Student: The target is aminodeoxychorismate/anthranilate synthase component 2 from Bacteroidota.

Target sequence: MKILLIDNNDSFTYNLLHLIKSVCNNNDSVEVCSSNGITEKKLADSTRIIISPGPGTPAEAKKFHKIIRSYEQQIPILGICLGHQIIAESYGAVTYNLTRPAHGIQSEISITDHTDIFRGMQSNIMAGRYHSWCVSSENLPDCLKITAADNAGNIMAISHCEYNIFGVQFHPESFMTDYGKIIMSNFLNLNQL

Starting binder: NRKKEILEILEYILYLLEQKIYIYFYKAANAGGYDRDYYRRRRDYYQKIHDKLRKLYYKIQDQ

Computed backbone of the complex, before any changes:
Amino acid sequence: MKILLIDNNDSFTYNLLHLIKSVCNNNDSVEVCSSNGITEKKLADSTRIIISPGPGTPAEAKKFHKIIRSYEQQIPILGICLGHQIIAESYGAVTYNLTRPAHGIQSEISITDHTDIFRGMQSNIMAGRYHSWCVSSENLPDCLKITAADNAGNIMAISHCEYNIFGVQFHPESFMTDYGKIIMSNFLNLNQL
Amino acid sequence: NRKKEILEILEYILYLLEQKIYIYFYKAANAGGYDRDYYRRRRDYYQKIHDKLRKLYYKIQDQ
Repeated sequence: MKILLIDNNDSFTYNLLHLIKSVCNNNDSVEVCSSNGITEKKLADSTRIIISPGPGTPAEAKKFHKIIRSYEQQIPILGICLGHQIIAESYGAVTYNLTRPAHGIQSEISITDHTDIFRGMQSNIMAGRYHSWCVSSENLPDCLKITAADNAGNIMAISHCEYNIFGVQFHPESFMTDYGKIIMSNFLNLNQL
Repeated sequence: NRKKEILEILEYILYLLEQKIYIYFYKAANAGGYDRDYYRRRRDYYQKIHDKLRKLYYKIQDQ
């Protein structure tokens, strides 16, 4: 596999890189790429794309919408926190600002779809959260399904109904997140049995 | 080659800095008053070093 990790100037990109490398095989490669340094060659050569967390709003990252839509049928894509919100927006979802932002907290999430990235996982896990924005469930596009939520009903994960496109609002690279290695391994092993 | 080795060293240093940033995020979220401000200042200190090294990483990668 050739894995492209797109860095949105995140405070945790290299924790995420460490997680990815911990579940890779010896023949796999991981390249970290700045969001400002993305090229068509890097995208076309990739077999997996991971979009990091980062500062700012999903609207500021609109350049990713074309990338996601251009590669949705060819390359599995995982978005984390900001990357999850970018993915949701690329399909027409909207985000809203939380009244009580999550700034380094651990919370319980309920997994509601145990396919793909959540295969073999229990229904409730603890997860690390670092976000002020959340994807709205109101008028969620029909091509997206909710695959996890917190106890207040905030969306914590999405998947595309047809393509291998996934988003998680929480941080699988955080040590406050249970089973982050399993989630990452499940994503990287899509269509590899 | 030297470039690949330098980038791997920087990746590890950036990872260690991010562990520090994470710890002080967590401590600030669970503290009040002066302790919270102290933990936020420690987080910001490590964040500044991290941001300089990330710029260096991409500069070397693009050479």

Tutor: All the structures and binding effects we discuss are computed predictions, not measurements.

Student: What does Y15E+E18M+A29H do to the binder?

Tutor: It is predicted to diminish binding sharply, leaving no reliable bound pose. In the starting binder's first helix, Tyr15 rests against target Tyr14, Asn15 and His18, Glu18 hydrogen-bonds to the target backbone from Thr13 to Asn15, and Ala29 meets target Gly104. Methionine cannot replace those hydrogen bonds, though any of the changes could be responsible.

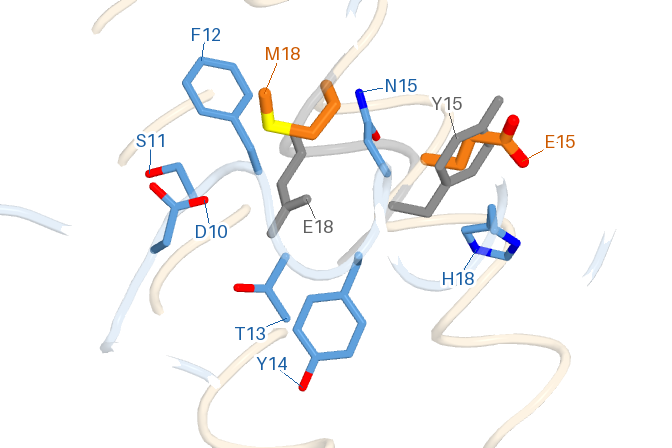
E18M and Y15E near target Ser11 to Asn15 and His18, with old side chains gray, new ones orange and target residues blue. Only one of the repeated predictions is pictured each time, with dashes for its possible hydrogen bonds; the discussion ignores those that don't recur across predictions.

Student: What about E11M+E18D+R54K?

Tutor: Predicted binding is greatly reduced, and the mutant cannot be placed with confidence. Methionine removes the charge pairing binder Glu11 with target Lys21. Aspartate and lysine keep their predecessors' charges, but may miss the hydrogen bonds of binder Glu18 and of Arg54, which reaches from the second helix to target Asp7, Asn9 and Asp10.

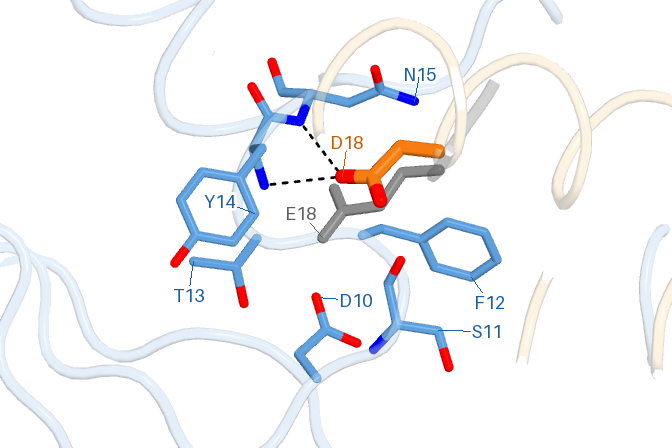
E18D beside target Asp10 through Asn15.

Student: And E11R+L14F?

Tutor: This too is predicted to diminish binding greatly, with no dependable pose. Binder Glu11 and Leu14 both lie against target Tyr14. Arginine may repel target Lys21, and phenylalanine may crowd the tyrosine.

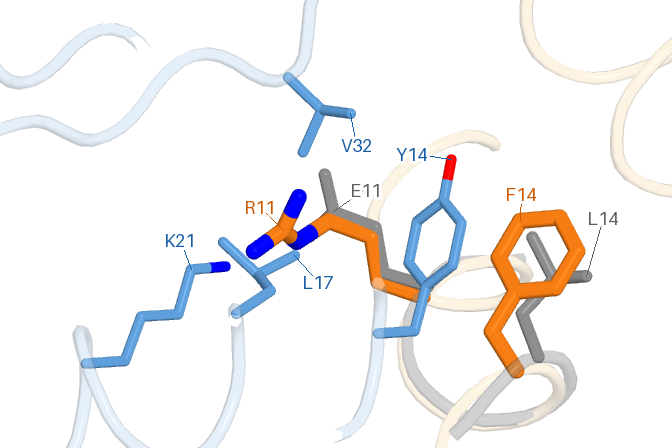
E11R and L14F overlaid on the earlier pose, near target Tyr14, Leu17 and Lys21.

Student: How does E11Y+Y15L+Y58R fare?

Tutor: Predicted binding falls steeply, so the start remains the working design. The binder gives up Glu11's charge, Tyr15's ring and Tyr58, which hydrogen-bonds to target Asp7 and covers the target strand from Val32 to Ser34. Without a trustworthy pose, the new contacts are unknown.

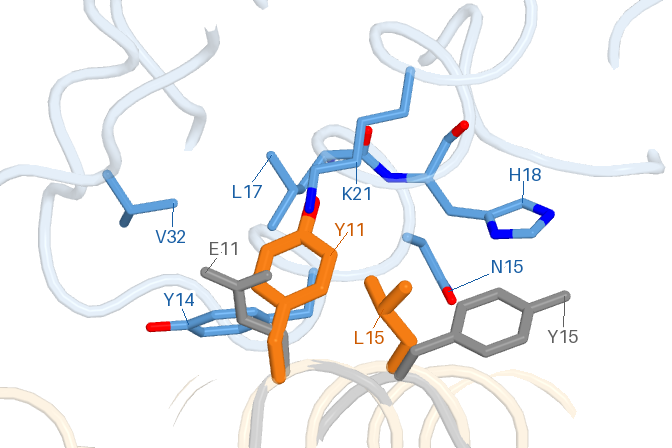
E11Y and Y15L overlaid on the earlier pose, near target Tyr14, His18 and Lys21.

Student: What happens with E18N+N30R?

Tutor: It is predicted to boost binding and becomes the working design. Binder Asn18 keeps glutamate's backbone partners and adds target Ser11, plausibly because an amide both donates and accepts hydrogen bonds. Binder Arg30 reaches the backbone of target Gly104, whereas the shorter Asn30 has no lasting contact. Either change could supply the gain.

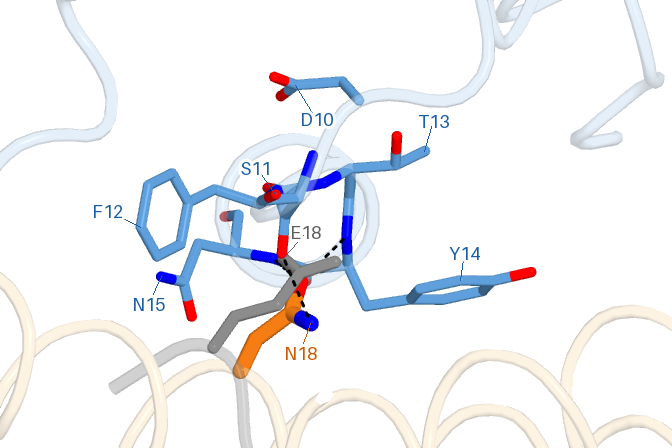
E18N beside target Asp10 through Asn15.

Student: What does Q19E+R30M+Q47M do from there?

Tutor: Predicted binding is reduced. Binder Glu19 hydrogen-bonds to target Asn15, as glutamine does, but Met30 loses the bond to target Gly104 and Met47 the bond to target Ser11. Those sites seem to suit polar partners.

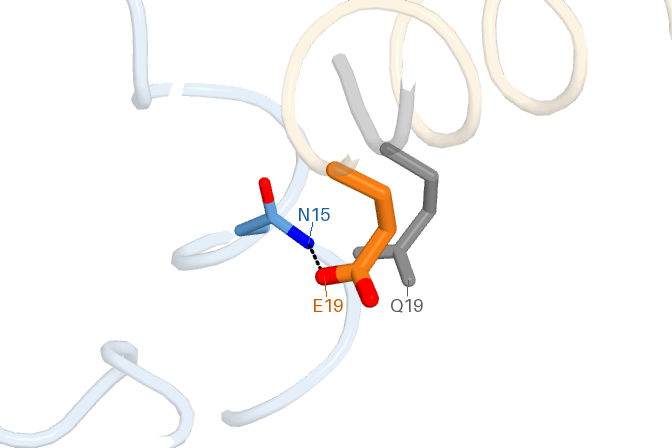
Q19E beside target Asn15.

Student: And Y22N+A29R?

Tutor: The pair is predicted to diminish binding markedly. Binder Tyr22 lies against target Phe12, Tyr130 and Phe175 and hydrogen-bonds to Ser174. The smaller Asn22 bonds to target Tyr130 instead, and binder Phe25 leaves target Phe12. Binder Arg29 adds bonds to the backbone of target His103 and Gly104, so new hydrogen bonds do not guarantee a gain.

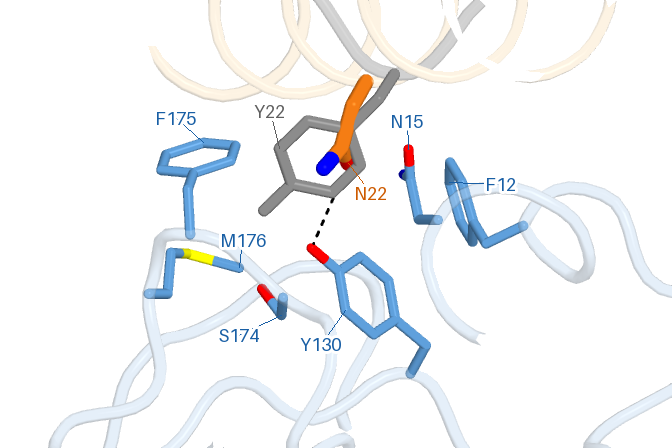
Y22N among target Phe12, Tyr130, Ser174 and Phe175.

Student: What about Q47K+R54K+Q61K, in the second helix?

Tutor: Predicted binding is much reduced, which the contacts do not readily explain. Binder Lys47 still bonds to target Ser11, Lys54 still pairs with target Asp7, and Lys61 trades a bond to target Val32's backbone for a salt bridge with Glu31. Lost hydrogen bonds to target Asn9, Asn15 and Ser174 may contribute.

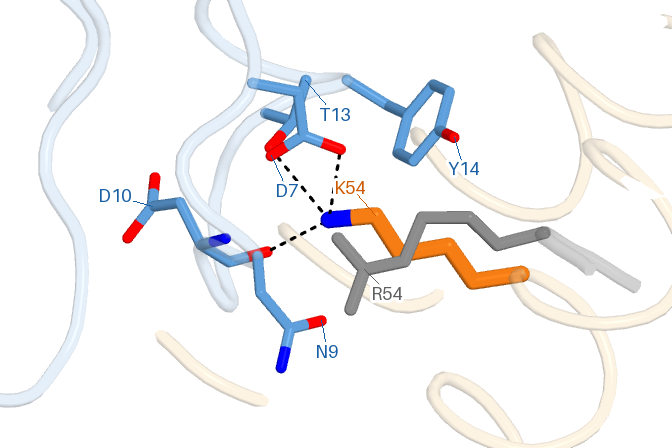
R54K near target Asp7, Asn9, Asp10, Thr13 and Tyr14.

Student: How does N18G+F25M+A31S compare?

Tutor: Predicted binding is improved, making this the working design. Binder Gly18 gives up asparagine's hydrogen bonds and only grazes the target. Met25 keeps phenylalanine's contacts with target Phe12 and Tyr130, while Ser31, in the binder's loop, has no stable partner. Glycine may let the helix settle differently, since binder Tyr15 and Tyr22 gain contacts with target Asn15, but its effect is not isolated.

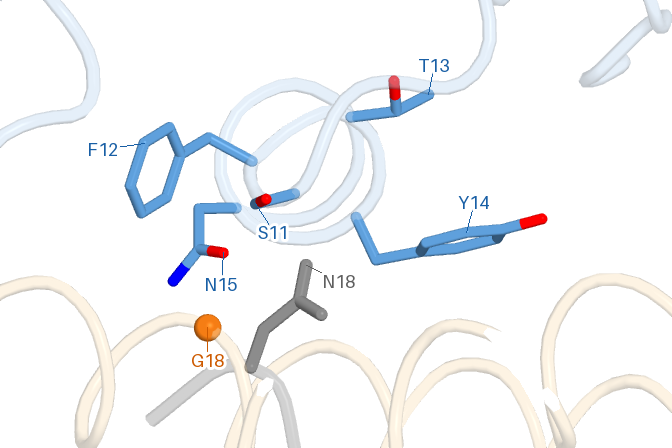
N18G beside target Ser11 through Asn15.

Student: What comes of Y15L+G18S?

Tutor: It is predicted to diminish binding strongly. Binder Leu15 keeps tyrosine's neighbors but loses a backbone hydrogen bond to target Asn15. Binder Ser18 bonds to target Ser11's backbone while binder His50 lets go of it, suggesting that even a small added side chain may rearrange this patch.

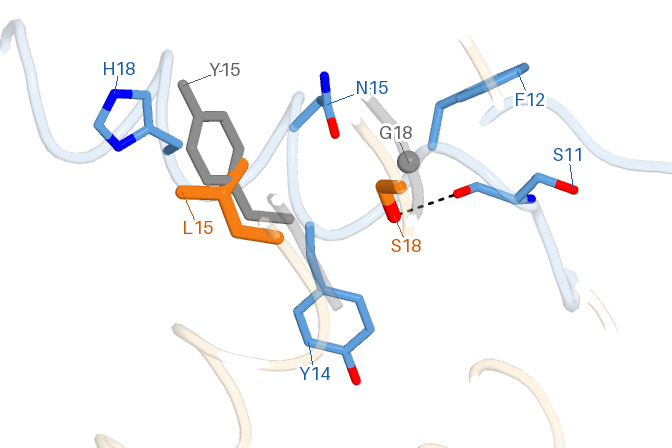
Y15L and G18S near target Ser11, Tyr14, Asn15 and His18.

Student: And Y22E+L53V+R54T?

Tutor: This mutant is predicted to boost binding and takes over as the working design. Binder Glu22 still lies against target Phe12, Tyr130 and Phe175, and hydrogen-bonds to target Tyr130 and Ser174 in place of His171 and Glu173. Its carbon chain may suit the rings while its carboxylate suits the hydroxyls. Binder Val53, like leucine, has no regular target contact, and Thr54 only brushes target Asn9, where arginine packs.

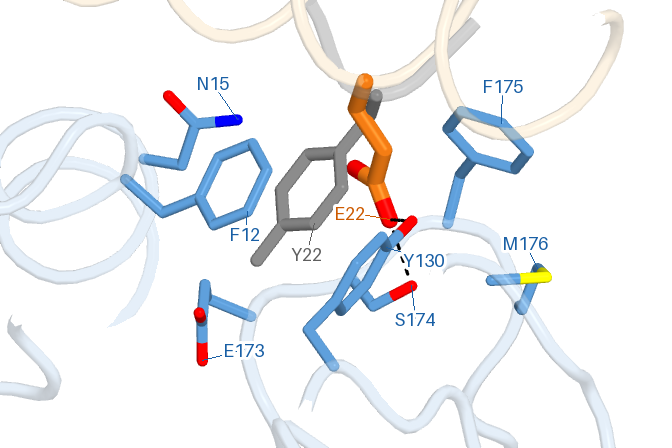
Y22E among target Phe12, Tyr130, Ser174 and Phe175.

Student: What does L14M+E22D+H50S do?

Tutor: Predicted binding is reduced. Binder Met14 and Asp22 keep their predecessors' partners, but Ser50 loses histidine's hold on target Ser11 and Tyr14. Binder Met25 also leaves target Phe12, and Arg30 releases target Gly104, perhaps because the shorter aspartate shifts the helix.

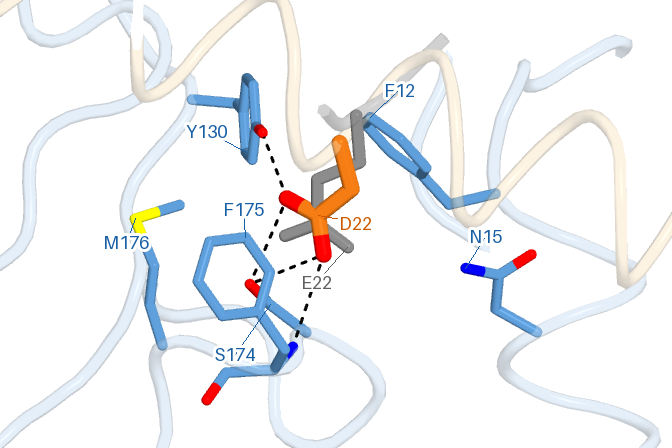
E22D among target Phe12, Tyr130, Ser174 and Phe175.

Student: How about G18L+H50N?

Tutor: Predicted binding drops sharply, and no convincing pose emerges. Leucine may not fit where binder Gly18 faces target Ser11, Phe12 and Asn15, and asparagine may not reproduce the packing of binder His50's ring.

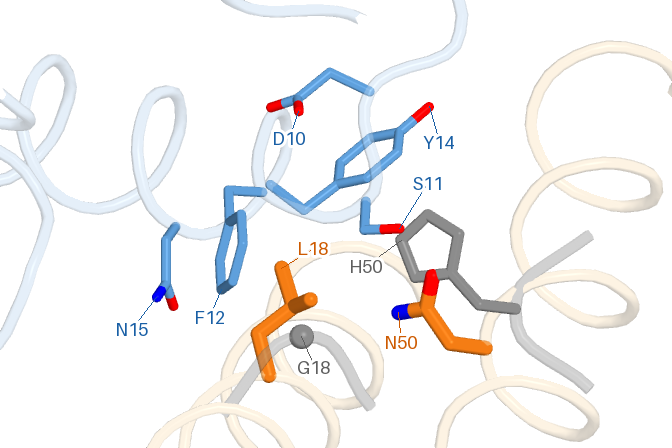
G18L and H50N near target Ser11, Phe12, Tyr14 and Asn15.

Student: And Y15Q+Y58V?

Tutor: Together they are predicted to diminish binding. Binder Gln15 keeps target Asn15 and His18 but loses Tyr14, while Val58 loses tyrosine's contacts with target Asp7, Cys33 and Ser34. Both sites probably benefit from a broad ring.

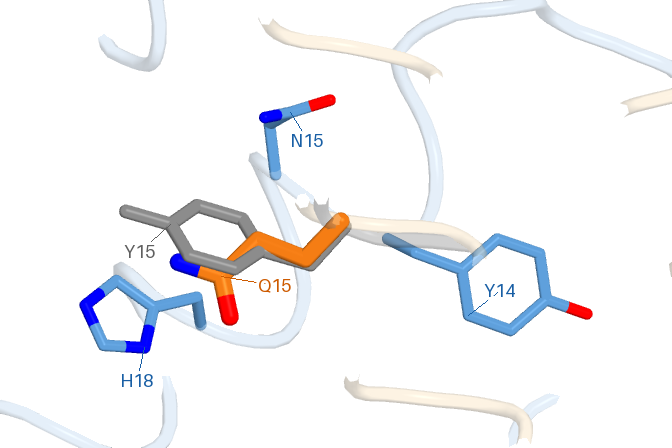
Y15Q beside target Tyr14, Asn15 and His18.

Student: What about I23M+K27L?

Tutor: Predicted binding is essentially unchanged, so the working design stays. Before and after, binder position 23 merely skims target Phe175, and position 27 has no persistent contact.

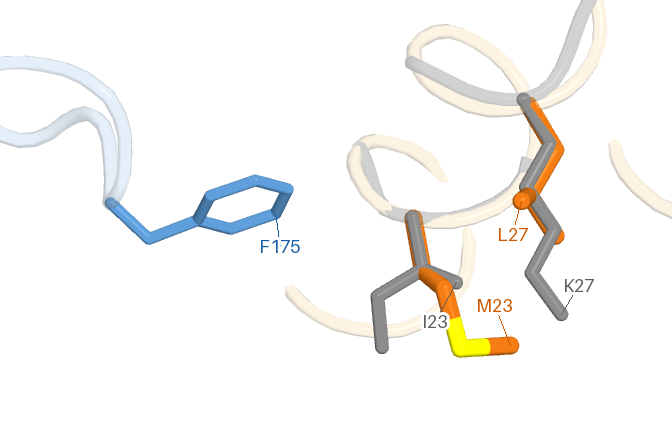
I23M and K27L with target Phe175.

Student: What happens with L14M+Y57V+Y58E?

Tutor: Predicted binding is greatly reduced. Binder Met14 still meets target Tyr14, but Val57 loses tyrosine's packing against target Val32, and binder Gln61 loses its bond to that residue's backbone. Binder Glu58 keeps none of tyrosine's contacts and may be repelled by target Asp7.

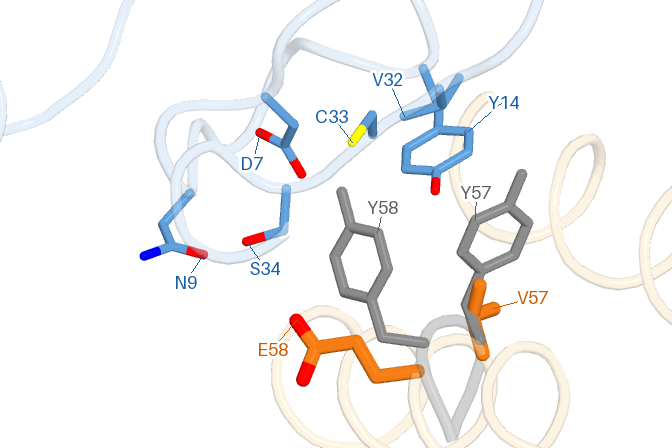
Y58E and Y57V near target Asp7, Tyr14 and Val32 to Ser34.

Student: Which design is best overall?

Tutor: The one carrying E18G+Y22E+F25M+N30R+A31S+L53V+R54T, with a confidently modelled interface and predicted binding greatly improved over the start.

Its sequence: NRKKEILEILEYILYLLGQKIEIYMYKAARSGGYDRDYYRRRRDYYQKIHDKVTKLYYKIQDQ

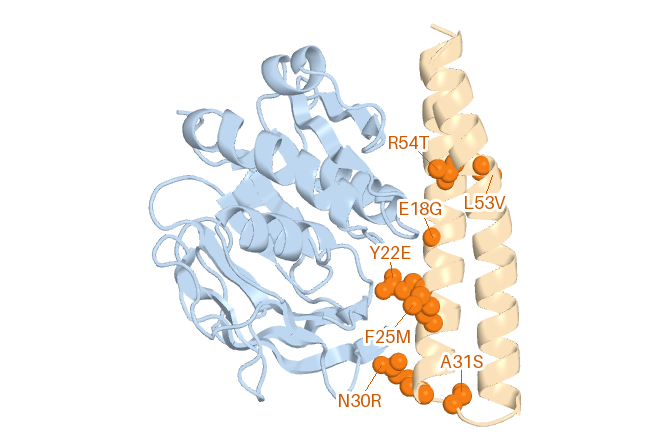
The whole final complex, with the target pale blue, the binder pale orange and side chains that differ from the start as orange spheres.

Student: So what does this target want from a binder?

Tutor: The changes come in groups, so single-position preferences are inferences. On the binder's first helix, the predictions favor acidic Glu11 opposite target Lys21, with hydrophobic Leu14 and aromatic Tyr15 against target Tyr14. They favor nonpolar Ile21 and Met25 over target Phe12, Glu22 bonding to target Tyr130 and Ser174, and a long donor, Arg30, reaching target Gly104. At binder position 18, asparagine and then glycine appear in improved mutants, while methionine, aspartate, serine and leucine appear in much poorer ones, so size alone is no guide.

On the second helix, they favor polar Gln47 and His50 at target Ser11, and Tyr57, Tyr58 and Gln61 along the target strands bearing Asp7 and Val32 to Ser34. They argue against removing the binder's negative charge at 11, stripping its rings from 15, 50, 57 or 58, or putting lysines at 47, 54 and 61 together.